A binder that settles on a patch of strands and loops has a chemical problem to solve: it must cover oily side chains closely while leaving nearby polar groups either a partner or access to water. Here the patch belongs to a spike base protein of the RCAP_Rcc01079 family, from an unclassified Shimia, and the sequence may be just one domain of it. All structures and binding effects below are computed, not measured, and may be mistaken.

The target sequence: MGKDRFLGITSTTGPISYGFAVSPSDGTDLEEVTRSLMVGTTGDVRVTLMDQAEGDSLTLPALQPGALYPFRVKRIWASGSSAGGIIGLV

The starting design, a 70-residue minibinder: MSKKEIIEELRYLYENGPESEEGREIFIEAIKYAAKKGSKFAEVLLRMFEAFPESFEPLLYMFLKYLEKE

In silico complex, binder last:
């Protein structure tokens, strides 16, 4: 009961604590695996999810600005992604 | 249930206010059906929705658009 807030333990369902602009890349994983994504313009985002094999991908269709998409992403591919202003959140 | 029937049900749900317990169950059953039919996207979506049920409306729209492209 007297525990003071967070103790540096990060949960996949905890509050977002950091965000970064994504530079999509076909050859390089993100420096941090996201807990969610946002986009600045409507479009598709081709991703490799945390639990997918390296090189596998999944295209998330029709992401909309203003929505939070709860995907744990380790790579955002340049080919196949049409959304702009992609933000990774952790 | 056919793909066309699923799309019609989900579109109706999305257009008429999806934020209900019944609407969430309709959505999850549609996802489960697609996953059983072999959709890898549906398998991922099911896990995401089970973990983050508060993302219902954007995930519903995403699934609807996925089905319309197939």
């Amino acid at each position: 009961m007297g525990k003071d807030r967070f103790l540096g333990i990060t949960s996949t369902t905890g509050p977002i604590s950091y965000g970064f602009a994504v530079s999509p890349s076909d050859g390089t994983d993100l420096e941090e695996v996201t807990r969610s994504l946002m986009v600045g313009t409507t479009g598709d985002v081709r991703v490799t999810l945390m639990d997918q094999a390296e090189g596998d991908s999944l295209t998330l269709p029709a992401l909309q600005p203003g929505a939070l998409y709860p995907f744990r992403v380790k790579r955002i591919w340049a080919s196949g992604s049409s959304a702009g202003g992609i933000i990774g959140l952790v | 249930m056919s793909k066309k029937e699923i799309i019609e049900e989900l579109r109706y749900l999305y257009e008429n206010g999806p934020e209900s317990e019944e609407g969430r169950e309709i959505f999850i059953e549609a996802i489960k059906y697609a996953a059983k039919k072999g959709s890898k996207f549906a398998e991922v979506l099911l896990r995401m929705f089970e973990a983050f049920p508060e993302s219902f409306e954007p995930l519903l729209y995403m699934f609807l658009k996925y089905l319309e492209k197939e």

Each candidate makes substitutions in the binder and is compared with the parent sequence, the best design so far. The starting design cannot be placed on the target with confidence.

## Candidate 1: A51M

What does a longer side chain do at A51, in the binder's third helix, where no contacts can yet be assigned? The candidate ranks about level with the parent sequence, which stays. Its placement is just as uncertain, so the methionine has no identifiable partner.

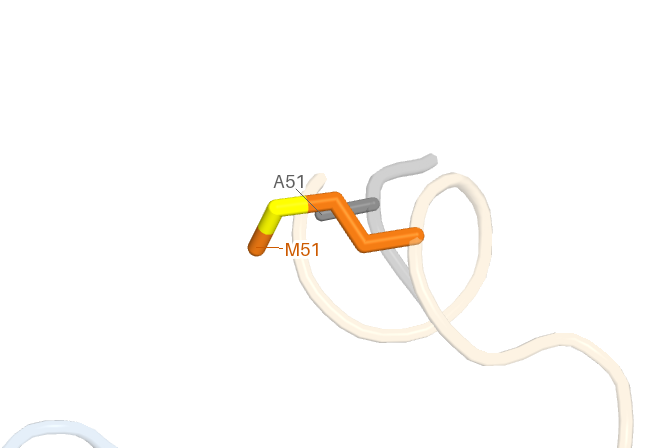
A51M, with no target residue near enough to draw; close-ups show old side chains in gray, new ones in orange and target residues in blue. Dashes in these pictures mark polar contacts in a single prediction; only those that persist from model to model count as bonds in the text.

## Candidate 2: F52W, K65E

Neither the binder's loop residue F52 nor K65 in its fourth helix has a known partner, so what follows from enlarging the ring and reversing the charge? The predicted effect is negative. There is still no reliable pose to explain the decline or to separate the two substitutions.

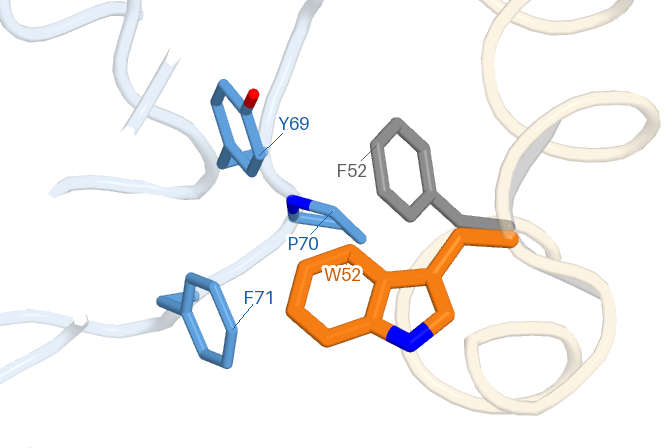
F52W near target Y69, P70 and F71, with the old binder laid onto the new pose.

## Candidate 3: V44A

How does the binder fare when V44, in the third helix and also without assigned contacts, shrinks to alanine? It scores below the parent sequence. Lost nonpolar surface may be the cause, though the position on the target remains too uncertain to tell.

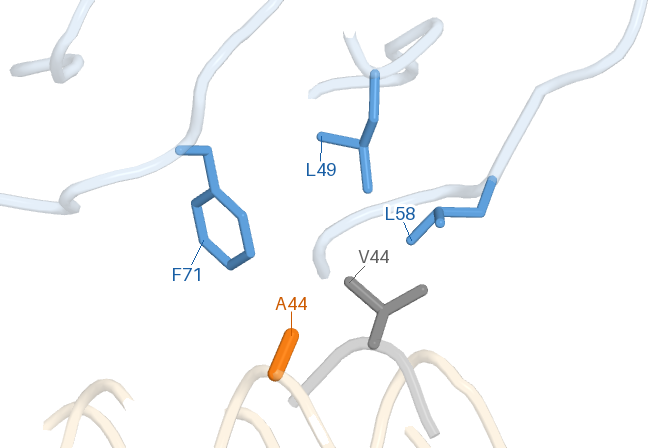
V44A beside target L49, L58 and F71.

## Candidate 4: K69R

Does it matter which positive residue replaces the as yet unplaced K69, near the end of the fourth helix? Arginine is expected to help, and this candidate becomes the parent sequence. The binder now has a credible pose, with its R69 forming a salt bridge to target D44. Since the charge is unchanged, the likely advantage is arginine's reach and its flat guanidinium group, which pairs well with a carboxylate.

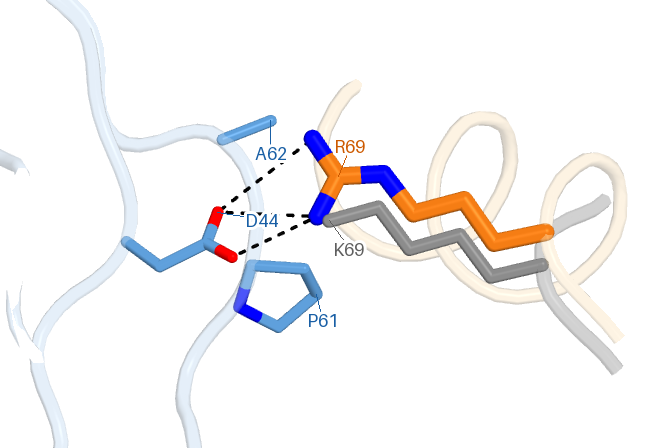
K69R with target D44, P61 and A62.

## Candidate 5: M48H, P58A, Y61H

Binder M48, in the third helix, rests on target F71; in the fourth, P58 lies against target A67 and Y69, and Y61 against target Q64. What if all three change? The candidate ranks worse and loses its defined pose. A polar histidine may suit target F71 poorly, or alanine may fail to replace the proline ring, but neither is tested alone.

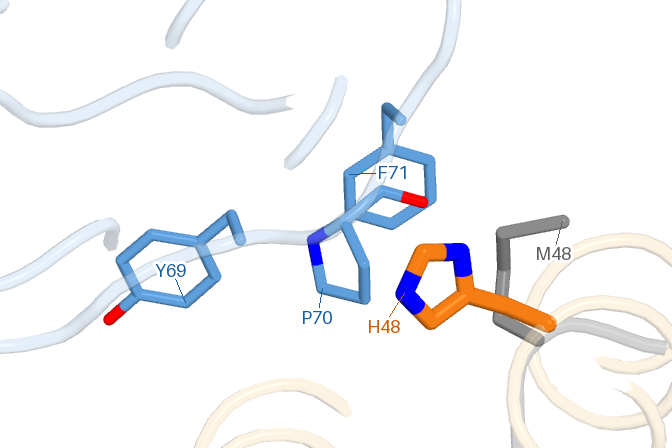
M48H near target Y69, P70 and F71, with the variant laid onto the earlier design's pose.

## Candidate 6: Y61N, M62Y

Binder M62 nestles among target L60, P61, L63, Y69 and F71, while its neighbor Y61 meets target Q64. What happens with tyrosine at the first site and asparagine at the second? The predicted effect is strongly negative, and the model no longer settles on a placement. A rigid ring plausibly cannot fit where flexible methionine does, although removing the ring at 61 could contribute.

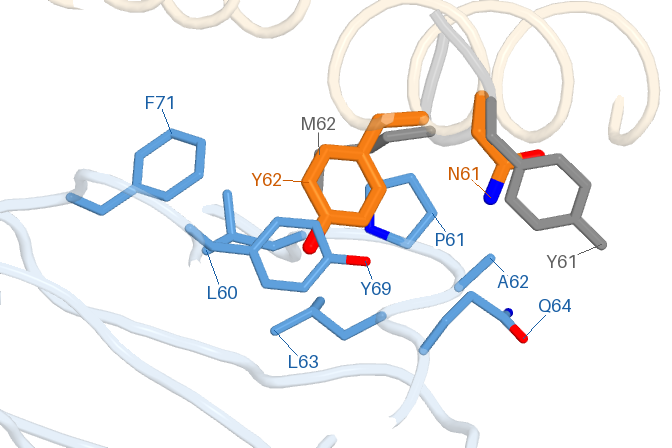
M62Y and Y61N among target L60, P61, A62, L63, Q64, Y69 and F71, with the variant laid onto the earlier design's pose.

## Candidate 7: L60V, Y61F

In the fourth helix, binder L60 has no lasting target contact and Y61 leans on target Q64. What comes of shortening one and removing the other's hydroxyl? The ranking hardly moves, and the parent sequence is kept. Binder V60 remains unengaged and F61 still meets target Q64, suggesting the hydroxyl is dispensable. Elsewhere, binder F52 picks up target T13 and binder L59 picks up target P70, while binder M62 lets go of target L63.

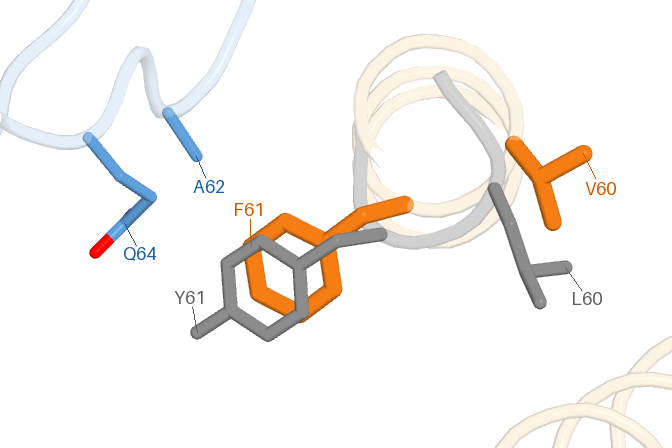
Y61F and L60V, with target A62 and Q64.

## Candidate 8: K65L, R69M

Binder K65 touches target A62, and binder R69 pairs with target D44. How do nonpolar replacements compare? This is expected to be a much weaker binder, with no dependable pose. Methionine cannot form the salt bridge, which is the likeliest explanation, though the leucine may share responsibility.

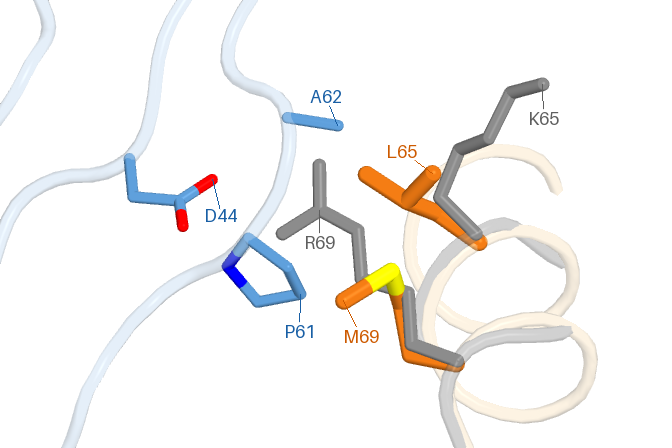
R69M and K65L near target D44, P61 and A62, with the variant laid onto the earlier design's pose.

## Candidate 9: P18D, M48A, Y61H

The binder's loop residue P18 makes no regular target contact, M48 sits on target F71, and Y61 on target Q64. What do aspartate, alanine and histidine make of these places? The candidate scores far above the parent sequence and replaces it, carrying all three forward.

Binder D18 stays off the interface, while A48 and H61 keep the old partners, so the contacts do not explain the gain. A smaller residue may let the helix sit closer to target F71, but no substitution can be credited alone. Histidine at 61 also appeared in candidate 5, so its effect there cannot be judged apart from its companions.

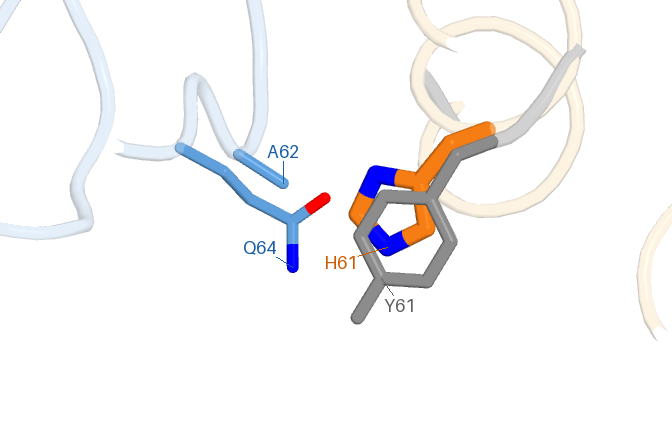
Y61H beside target A62 and Q64.

## Candidate 10: F41I, R69H

In the third helix, binder F41 covers target L58, L60 and P61, while binder R69 holds target D44. Can isoleucine and histidine stand in? Together they are expected to hurt. Binder I41 keeps target L58 and L60 but misses P61, and H69 finds no stable partner, although binder L45 gains target F71. Histidine is shorter than arginine and mostly uncharged, so the lost salt bridge probably matters, perhaps along with the lost ring.

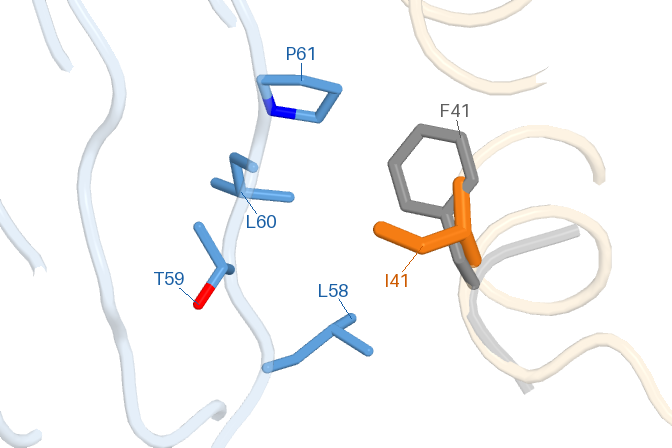
F41I against target L58, T59, L60 and P61.

## Candidate 11: L45F

Binder L45, in the third helix, only grazes target F71. What would an aromatic ring do there? The candidate ranks far worse. Yet binder F45 does pack against target F71, binder F52 reaches target L68, and binder S55 hydrogen-bonds to that residue's backbone. These additions do not account for the result; the ring may crowd the binder's own helices.

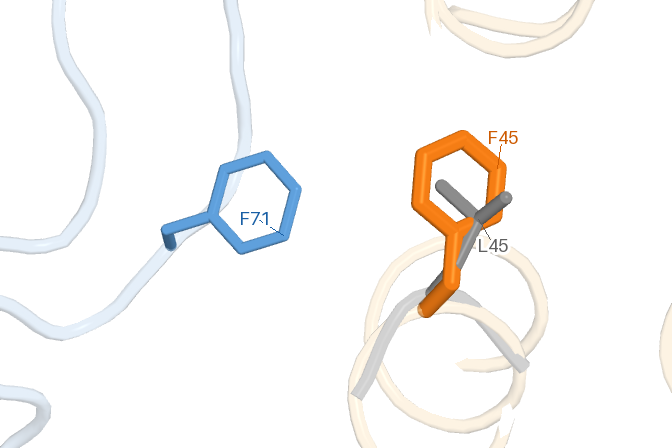
L45F next to target F71.

## Candidate 12: K40L, F52V, L59A

Binder K40, in the third helix, brushes target L58; binder F52 lies on target P70, and binder L59 on target P70 and F71. How does aliphatic substitution at all three play out? The predicted effect is large and negative. Binder L40 now presses on target L58, and binder V52 and A48 both touch target P70, but A59 loses steady contact. The gap left by leucine is a reasonable suspect, though not an isolated one.

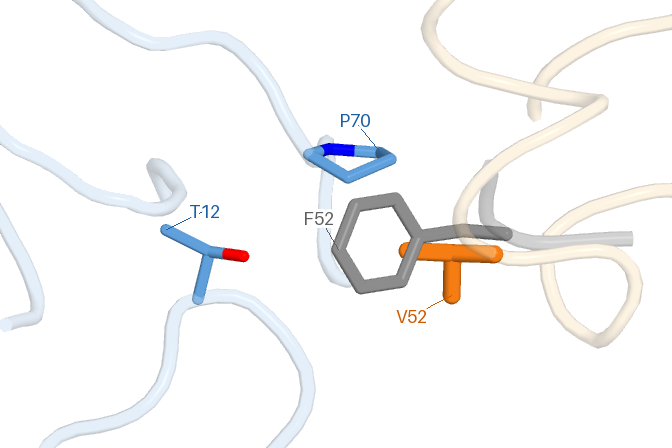
F52V with target T12 and P70.

## Candidate 13: S55V, P58L, M62S

The binder's loop residue S55 touches target P70, its P58 meets target A67 and Y69, and its M62 fills the nonpolar patch around target L63. What if the first two grow and the last shrinks? The design scores far below the parent sequence, and its pose becomes unreliable. Serine probably leaves that patch poorly covered, while the bulkier residues could also disturb the start of the fourth helix.

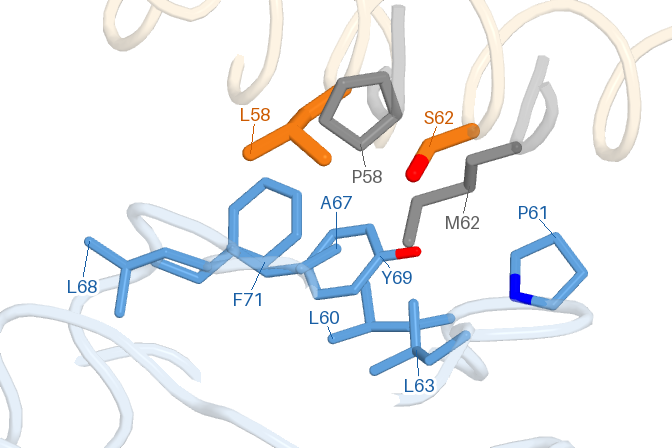
M62S and P58L with target L60, P61, L63, A67, L68, Y69 and F71.

## Candidate 14: L59A, R69I

What results from changing both binder L59, on target P70 and F71, and binder R69, paired with target D44? A much weaker binder is predicted, and it cannot be placed with confidence. Alanine is short and isoleucine uncharged, so the pair likely gives up both packing and the salt bridge, in unknown proportions.

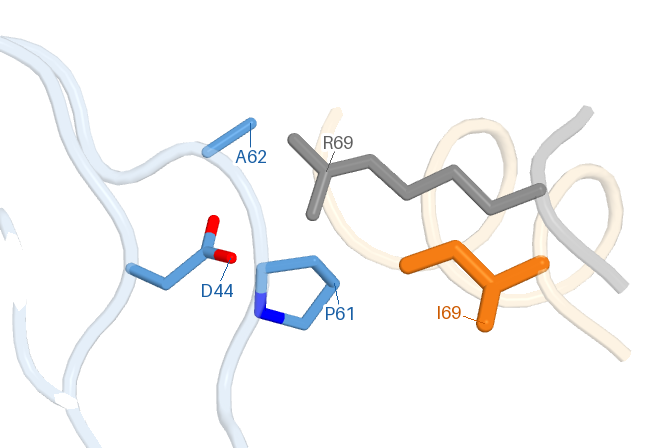
R69I near target D44, P61 and A62.

## Candidate 15: L59I

Can an isomer take over from binder L59 against target P70 and F71? The swap is expected to hurt badly. Binder I59 retains target P70 but loses F71; meanwhile binder L45 gains target F71, and binder F41 loses target L60. Isoleucine branches nearer the backbone, so this position appears to depend on leucine's shape and reach as well as its oiliness.

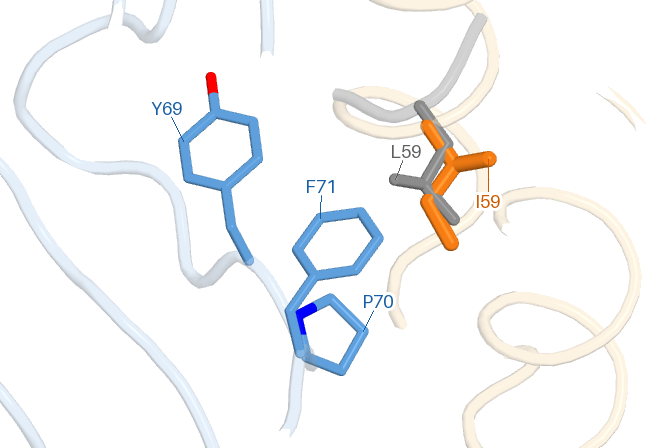
L59I with target Y69, P70 and F71.

## Candidate 16: Y66F

Binder Y66, in the fourth helix, just skims target P61. Does its hydroxyl matter? The predicted effect is about neutral, leaving the parent sequence in place. Phenylalanine makes the same glancing contact, which suggests the hydroxyl contributes little.

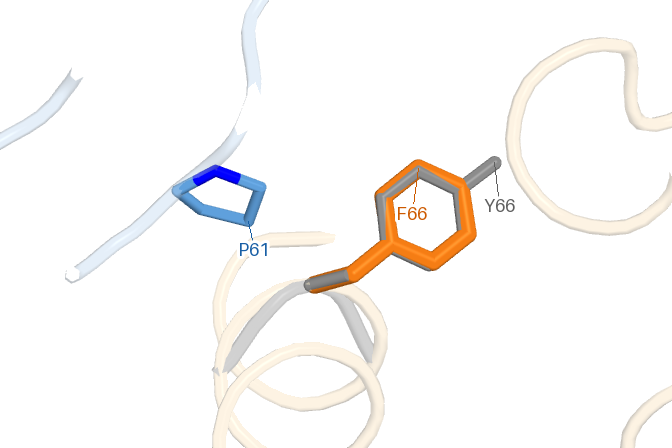
Y66F beside target P61.

## Candidate 17: F52A, K65A

Binder F52 rests on target P70, and binder K65 on target A62. What happens when both become alanine? The candidate ranks better and becomes the parent sequence. Binder A52 still touches target P70, binder A65 lies against target P61, and binder R47 gains a salt bridge to target D51. Less bulk may let the surfaces settle together, though the two substitutions are not tested separately.

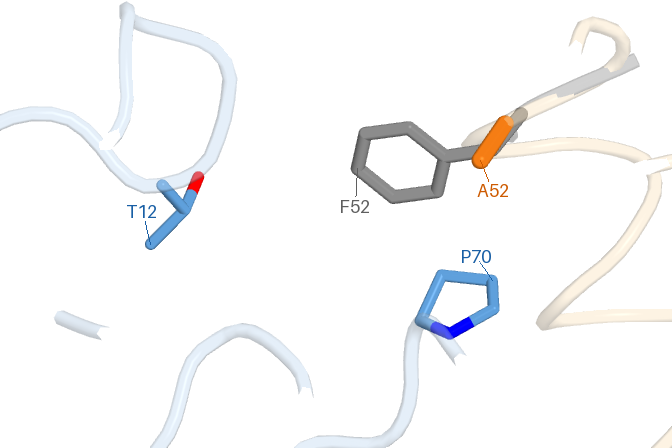
F52A with target T12 and P70.

## The resulting design

Candidate 17 is the best overall, ranking far better than the start, with a confidently predicted interface. It carries P18D, M48A, F52A, Y61H, K65A and K69R.

Its sequence: MSKKEIIEELRYLYENGDESEEGREIFIEAIKYAAKKGSKFAEVLLRAFEAAPESFEPLLHMFLAYLERE

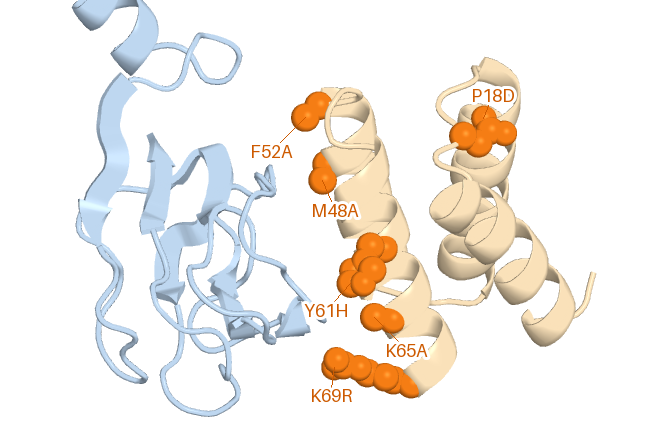
The whole final complex, with the target in pale blue, the binder in pale orange and side chains that differ from the start as orange spheres.

## What this target wants

The predictions favor a closely fitted nonpolar center. Binder M62 spreads over target L60, P61, L63, Y69 and F71, and binder L59 covers target P70 and F71. Around them, binder F41 meets target L58 and P61, V44 meets target L49, L58 and F71, and P58 meets target A67 and Y69. Leucine at 59 and valine at 44 are supported by single substitutions; the case for the others rests on combined changes.

At the edges, the models favor arginine at binder position 69 for target D44, accompanied by binder R47 pairing with target D51. Binder S55 and H61 hydrogen-bond to the backbones of target L68 and A62, respectively. Alanine suffices at binder positions 48, 52 and 65, each introduced alongside other substitutions.

The predictions argue against replacing binder R69, shortening or reshaping L59, putting tyrosine or serine at 62, and forcing a ring into 45, where added contact comes with a much poorer ranking.